The target is a SAM domain-containing protein from Papilionoidea.

Target sequence: MGSLNIAEWSPDQVAEWLSGLGPTVASYVPALRQRGLNGSKLLTLRCDDLEYLGIHIIGHQELLLEAVEHLRNFVRNFRFS

Starting nanobody, numbered sequentially along the chain: QVKLQESGGGLVQPGESLTLSCAVSVRTISIFIFGWYRQAPGKQREMVASIFRAGATLYLDSVKGRFTVSRDNTKNTVKLQMNSLKPEDTAIYYCNAFTRRRGESTNYWGQGTQVTVSS

In silico complex, binder last:
């Protein structure tokens, strides 16, 4: 399922991963896919980006940021090892 | 305090399997994302698998298809099934629990368990 080169994930690959993060995050997938959220952009997401993307509920933002931060650790280990 | 204790490591021959287990000393593990990391002598520690709150998984390419990470929120355990083991899988394997609260990230680490695959 998950490839090592997350920064090169297409929007479809990002959407597939996001759909596995539970119903709250999955509910945003159609909108995020339409906006072309790819792996490179996914890895750089911040709170301001989430507001711009239409995710306004703080608890929803934290679920996504938590997953992305952990994902950055996976990429960091791969890129720096 | 969150404490992680790995078990299940050992010495095996190539092609054999091992199951690592991580017991987590908390009331519920549902708030954590978990990772399995490994570190071979003289090498940097690397993440080999992760499992997110709702069960989504990611794998290092060299273990994908051979390793399977799972979690049991009722028993507060995380497991790594390692099949078709190879000498390059020899390492100390660590369980990691990750959470983010109020913008702050916290990592908890176990002590590690040795996995040795004979050549």
């Amino acid at each position: 399922m998950g490839s090592l080169n997350i920064a090169e994930w297409s929007p479809d690959q990002v959407a597939e991963w996001l759909s596995g993060l539970g119903p709250t995050v999955a509910s945003y997938v159609p909108a995020l896919r339409q906006r072309g959220l790819n792996g490179s952009k996914l890895l750089t997401l911040r709170c301001d980006d989430l507001e711009y993307l239409g995710i306004h509920i703080i608890g929803h933002q934290e679920l996504l940021l938590e997953a992305v931060e952990h994902l950055r650790n996976f990429v960091r280990n791969f890129r720096f090892s | 305090q969150v404490k992680l204790q790995e078990s299940g490591g050992g010495l095996v021959q190539p092609g054999e399997s091992l199951t690592l287990s991580c017991a987590v000393s908390v009331r519920t593990i549902s708030i954590f994302i978990f990772g399995w990391y490994r570190q071979a002598p003289g090498k940097q520690r690397e993440m080999v698998a992760s499992i997110f709150r709702a069960g989504a998984t990611l794998y290092l390419d060299s273990v994908k298809g051979r390793f399977t990470v799972s979690r049991d929120n009722t028993k507060n355990t995380v497991k790594l099934q390692m099949n078709s083991l190879k000498p390059e899988d020899t390492a100390i394997y660590y369980c990691n629990a990750f959470t983010r609260r109020r913008g702050e990230s916290t990592n908890y680490w176990g002590q590690g368990t040795q996995v040795t695959v004979s050549s």

Nothing here was tested in the laboratory: every structure and every effect on binding is a computed prediction.

## Variant 1

Assume S105->G is introduced in the binder's CDR3. Is binding predicted to drop? No, it is predicted to stay about level. The serine hydrogen-bonds to target E69, whereas glycine, lacking a hydroxyl, only grazes it. That bond therefore seems dispensable. The starting design remains the incumbent, the best so far.

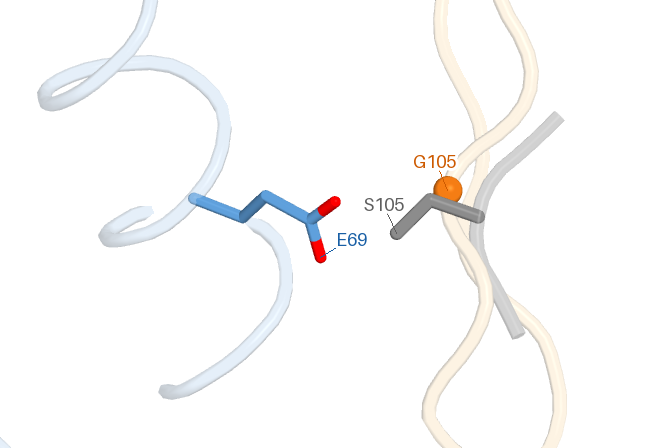
S105->G beside target E69, with the old side chain gray, the new one orange and target residues blue. The close-ups each come from a single predicted structure, whose polar contacts are dashed; the text follows the consensus of the predictions, so the two can differ.

## Variant 2

Does A54->R in CDR2 compromise binding? Yes, in the prediction it does. Alanine rests against target L21, while arginine merely brushes target L21, G22 and P23. A long, charged side chain probably suits this uncharged patch poorly. The mutation is dropped.

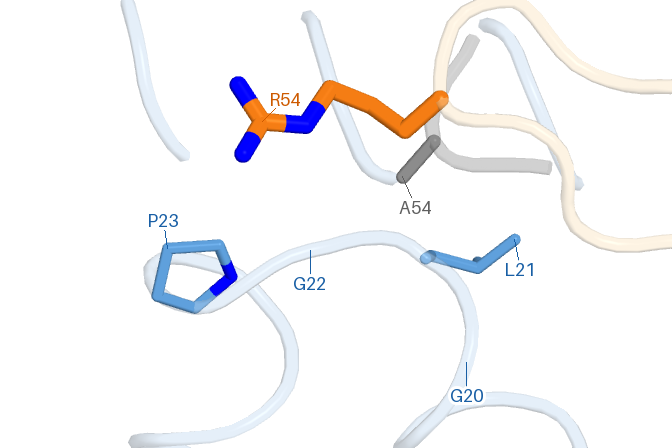
A54->R near target G20, L21, G22 and P23.

## Variant 3

What does A56->S in CDR2 do to predicted affinity? It raises it. Serine keeps alanine's contact with target G20 and adds a hydrogen bond to its backbone, which a small hydroxyl-bearing side chain is well placed to reach. Binder L58 also gains contact with target F74, and binder G103 a backbone bond to target E62. This variant becomes the incumbent.

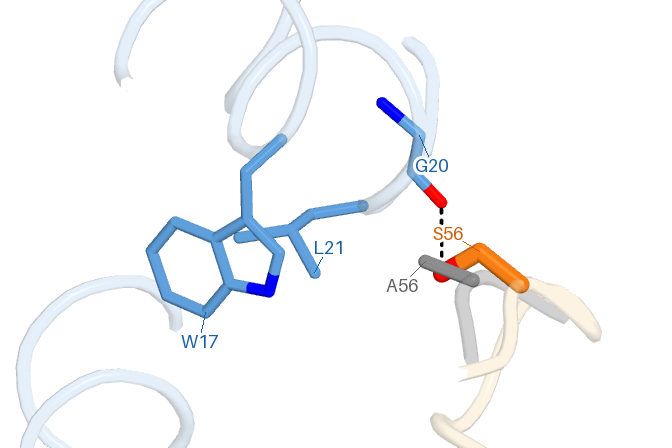
A56->S with target W17, G20 and L21.

## Variant 4

Suppose F52->Y is made in CDR2. Is binding expected to fall? No, it is expected to hold about steady. Both rings nestle among target W17, L21, A67 and H70. The aromatic ring appears to do the work, and the added hydroxyl finds no new partner. The incumbent keeps F52.

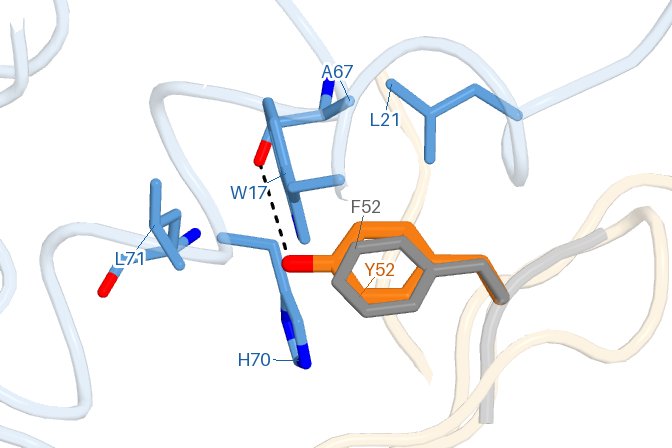
F52->Y among target W17, L21, A67, H70 and L71.

## Variant 5

Do I33->S in CDR1 and A54->K in CDR2 together compromise binding? Yes, predicted binding is much weaker. Isoleucine lies against target E66 and H70; serine hydrogen-bonds to H70 but gives up E66. Lysine reaches target L21, which alanine only skims in the incumbent. The bonds from binder S56 to target G20 and from binder T99 to target E66 disappear. Lost nonpolar bulk at 33 may matter, but the blame cannot be divided, and both mutations are discarded.

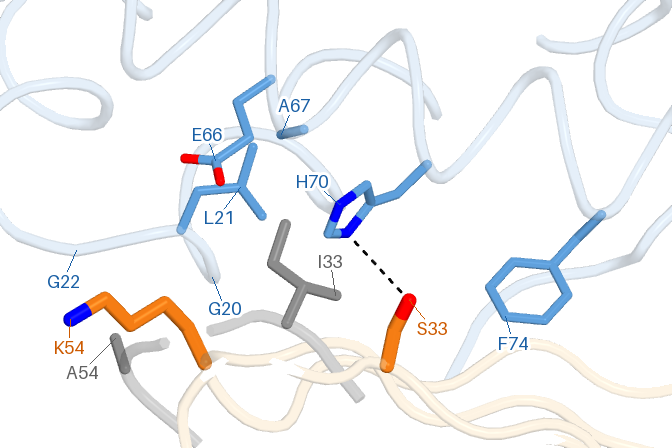
I33->S and A54->K with target G20, L21, E66 and H70.

## Variant 6

How does I33->V alone affect predicted affinity? It reduces it sharply. Valine, one carbon smaller, still touches target E66 and H70, so its own contacts do not explain the fall. Farther away, binder L58 loses target F74 and binder G103 loses its backbone bond to target E62, hinting at a subtle shift in how the nanobody sits. The incumbent stands.

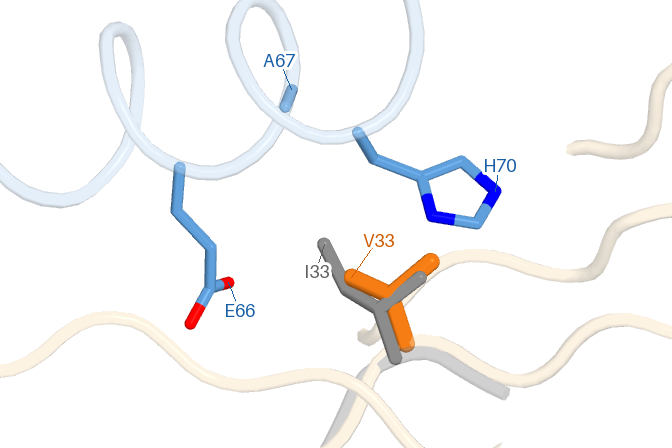
I33->V beside target E66, A67 and H70.

## Variant 7

Assume R102->S is introduced in CDR3. Is binding predicted to drop? No, it is predicted to change little. Both residues sit at the fringe of target E62, so this arginine's charge seems to contribute little. Binder Y37 and D61 gain hydrogen bonds to target N73 and the backbone of target L4, respectively, without a net benefit. R102 stays.

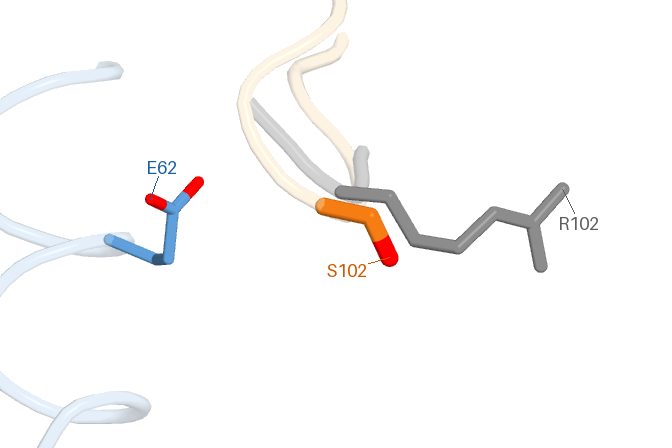
R102->S near target E62.

## Variant 8

Does T57->M in CDR2 compromise binding? Yes, the modelled binding weakens. Threonine has no lasting contact with the target, and methionine only brushes target M1. The contacts offer no clear explanation, though threonine's branched side chain may help hold the local strand in shape. The mutation is not kept.

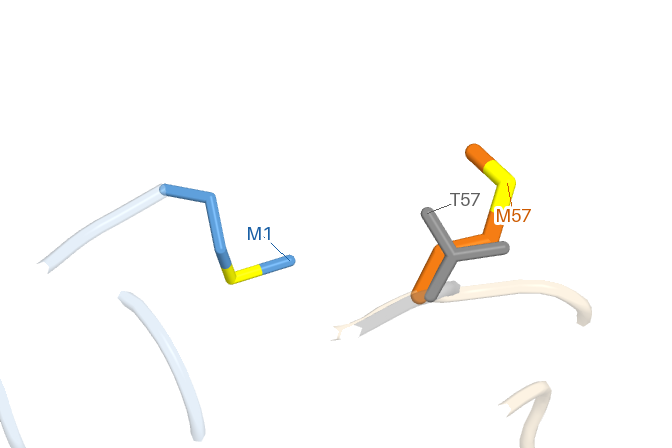
T57->M near target M1.

## Variant 9

What does T99->L in CDR3 do to predicted affinity? It lowers it. Threonine hydrogen-bonds to target E66; leucine cannot, and makes no persistent contact in exchange. Neighboring binder R100 also loses its backbone bond to E66, so the larger, nonpolar side chain may unsettle this stretch of loop. T99 is retained.

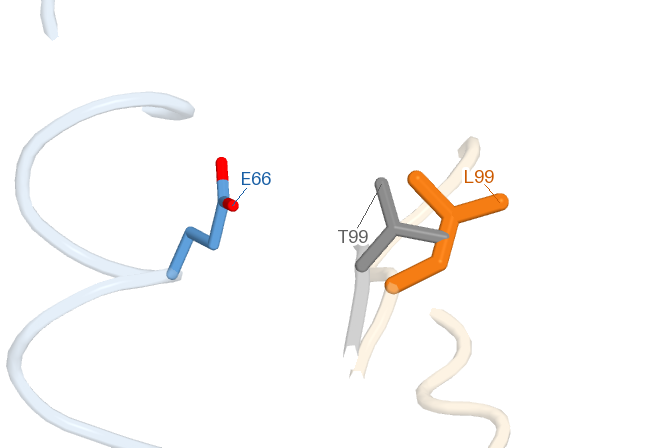
T99->L beside target E66.

## Variant 10

Suppose F52->Y is combined with F98->L in CDR3. Is binding expected to fall? No, it is expected to rise. Tyrosine keeps the contacts with target W17, L21, A67 and H70, while leucine holds target E69 and H70 but releases E66. Binder I33 now reaches target A67, the backbone of binder F34 bonds to target H70, and binder Y37 bonds to target N73. Binder T99 loses its bond to target E66, which is evidently not essential.

Since F52->Y alone changed little, the gain probably comes from leucine or from the pairing, perhaps because a smaller residue at 98 lets the surfaces settle together. Both mutations enter the incumbent.

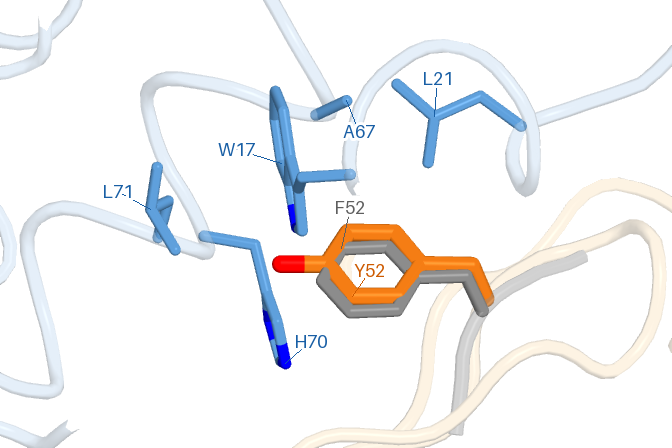
F52->Y with target W17, L21, A67, H70 and L71.

## Variant 11

Does I33->P compromise binding? Yes, severely, according to the prediction. Proline still meets target E66 and H70 but loses A67, and binder S50 parts from target H70. Proline restricts the backbone and removes its amide hydrogen, which could distort CDR1 where it meets the target helix. The incumbent is unchanged.

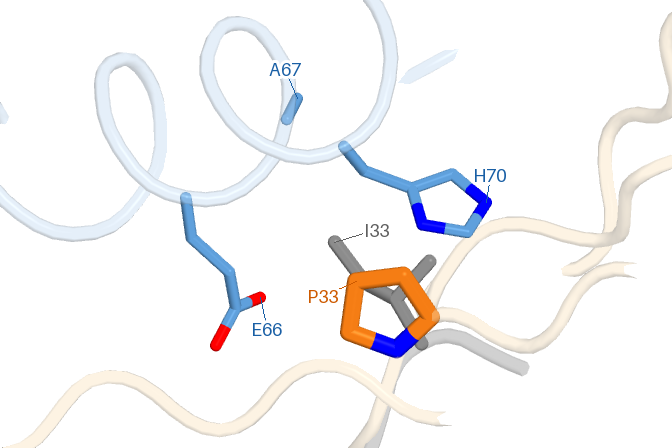
I33->P beside target E66, A67 and H70.

## Variant 12

What does L58->K in CDR2 do to predicted affinity? It reduces it greatly. Leucine lies against target W9 and F74; with lysine, the complex cannot be modelled reliably, so no new contacts can be described. Placing a charge in this hydrophobic patch is a plausible cause. L58 stays.

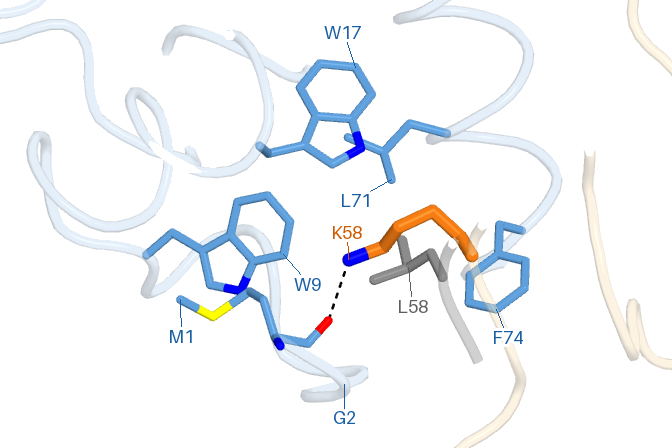
L58->K with target W9, W17, L71 and F74.

## Variant 13

Assume I33->V is introduced again, now alongside binder Y52 and L98. Is binding predicted to drop? No, it is predicted to rise. Valine keeps target E66 and H70 and lets go of A67, while binder L98 gains contact with E66. The same mutation fared badly in variant 6, so its effect depends on the rest of the binder. Positions 33 and 98 touch the same target residues and may need to fit as a pair. V33 joins the incumbent.

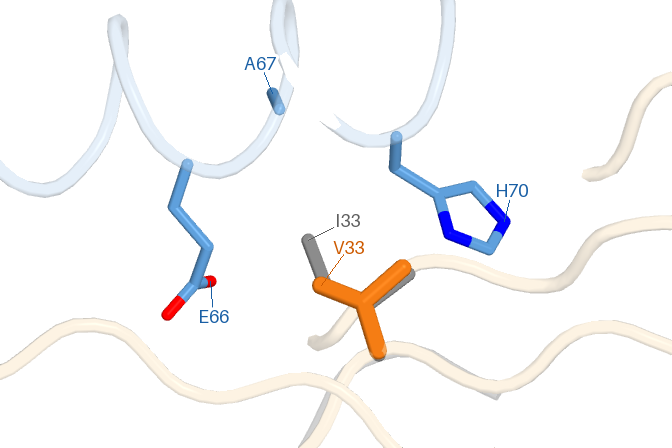
I33->V with target E66, A67 and H70.

## Variant 14

Do L98->I and G103->K, both in CDR3, compromise binding? Yes, predicted binding suffers badly. Isoleucine keeps target E69 and H70 but loses E66. Lysine preserves glycine's backbone bond to target E62 and adds contact with target C47, and binder T99 regains its bond to target E66. Altered branching at 98 or lost flexibility at 103 could outweigh these additions, but neither mutation is tested alone. Neither is kept.

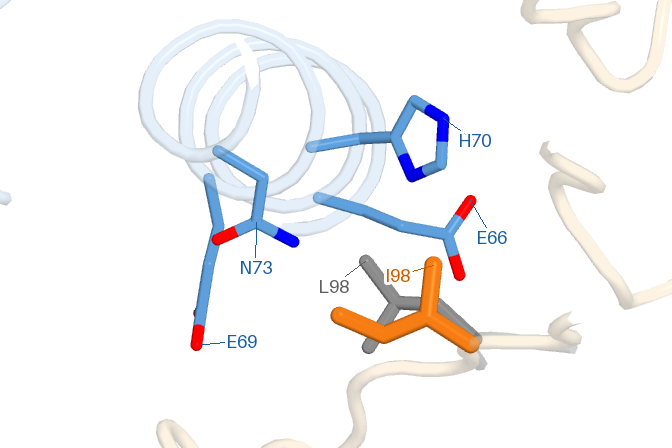
L98->I near target E66, E69, H70 and N73.

## Variant 15

What do S50->L and Y59->N in CDR2 do to predicted affinity? They cut it steeply. In the incumbent, serine sits against target H70 and F74, while tyrosine only skims target L4 and F74. The variant yields no dependable bound arrangement. Leucine may be too bulky for serine's place, although the change at 59 could also be responsible. Both are dropped.

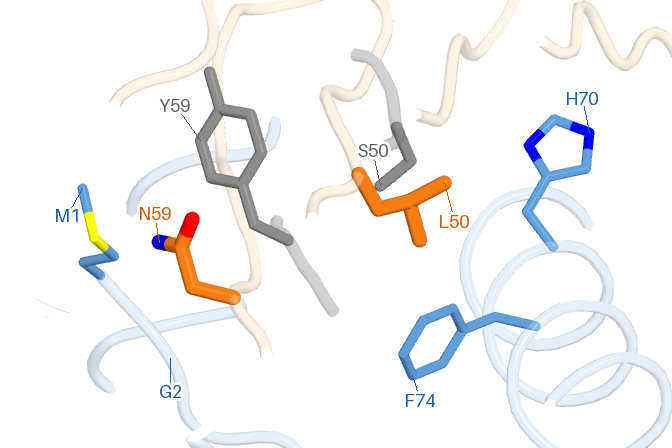
S50->L and Y59->N with target M1, G2, H70 and F74.

## Variant 16

Suppose G35->H is made in CDR1. Is binding expected to fall? Yes, and by a large margin. Glycine lies just within reach of target H70, and with histidine the placement of the binder becomes uncertain. Having no side chain, glycine may leave room for the target's ring that histidine would fill. The incumbent keeps G35.

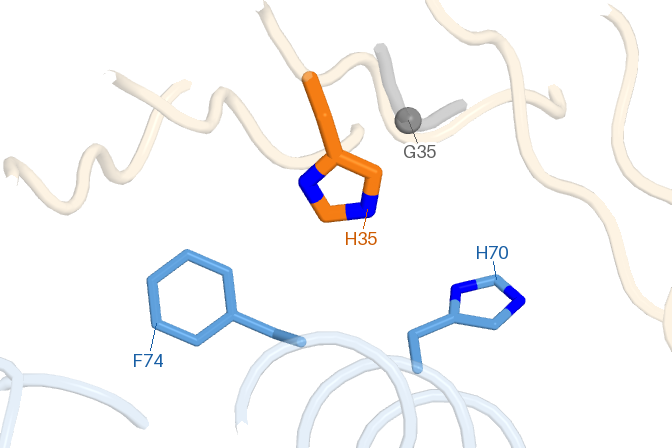
G35->H near target H70 and F74.

## Variant 17

Do I31->L and G35->S in CDR1 compromise binding? Yes, the predicted loss is large. The original isoleucine and glycine lightly touch target E66 and H70, respectively, and the variant gives no trustworthy complex. Together with variant 16, this suggests that even a small side chain crowds position 35, though I31->L may share the blame. Neither is carried forward.

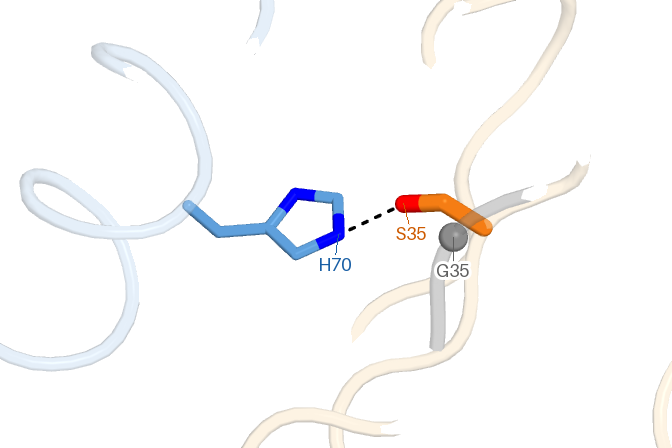
G35->S beside target H70.

## Variant 18

How does L58->V affect predicted affinity? It lowers it markedly. Valine keeps target W9 and F74 and exchanges target L4 for L71. Binder A54 and G55 gain backbone bonds to target G20, but binder F34 and S50 lose their hold on target H70, and binder R102 loses its backbone bond to target E62. The shorter side chain may tilt the binder, so hydrophobicity alone seems insufficient here. L58 remains.

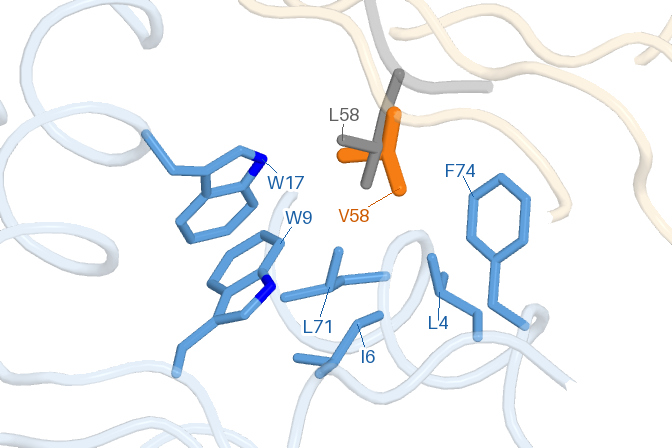
L58->V among target L4, W9, W17, L71 and F74.

## Variant 19

Assume L98->F and R100->Y are introduced in CDR3. Is binding predicted to drop? Yes, substantially. Phenylalanine keeps target E69 and H70 but loses E66. Arginine lies along target E62, L65 and E66, with a salt bridge to E62 and a backbone bond to E66; tyrosine only leans against target E66 and E69. Binder F34 and Y37 also lose their bonds to target H70 and N73. Removing a positive charge from this acidic surface is probably costly, but the ring at 98 may contribute too. Both are rejected.

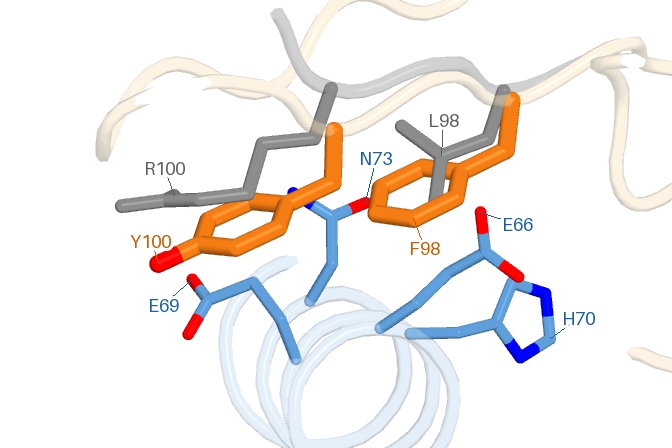
L98->F and R100->Y with target E66, E69, H70 and N73, the old binder overlaid on the new pose.

## What the target favors

The best design overall is variant 13, carrying I33->V, F52->Y, A56->S and F98->L. It is predicted to bind far better than the starting nanobody, with a confidently modelled interface.

Final sequence: QVKLQESGGGLVQPGESLTLSCAVSVRTISIFVFGWYRQAPGKQREMVASIYRAGSTLYLDSVKGRFTVSRDNTKNTVKLQMNSLKPEDTAIYYCNALTRRRGESTNYWGQGTQVTVSS

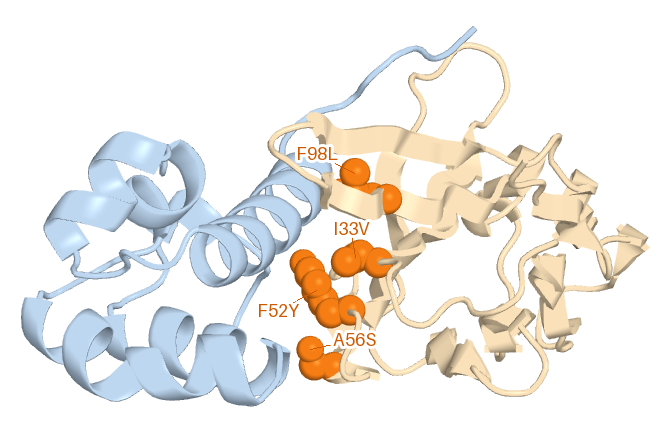
The final complex, with the target pale blue, the binder pale orange and side chains that differ from the start as orange spheres.

The predictions favor a close fit around target H70 and its helix. Binder positions 33 and 98 do best as valine and leucine together, with glycine at 35 and serine at 50 apparently leaving room. Position 52 suits an aromatic ring against target W17, L21, A67 and H70, and position 58 suits leucine against target L4, W9 and F74.

Polar contacts flank this core. Serine at binder position 56 is favored for reaching the backbone of target G20, and the best design retains binder R53 and R100, which form salt bridges with target E66 and E62, respectively. The side chains at binder positions 102 and 105 appear more forgiving.

The predictions disfavor added bulk at binder position 35, proline at 33, long basic residues at 54, methionine at 57, lysine or valine at 58, and leucine at 99. They also discourage judging a mutation by its new contacts alone, or assuming that its effect will hold once its neighbors change.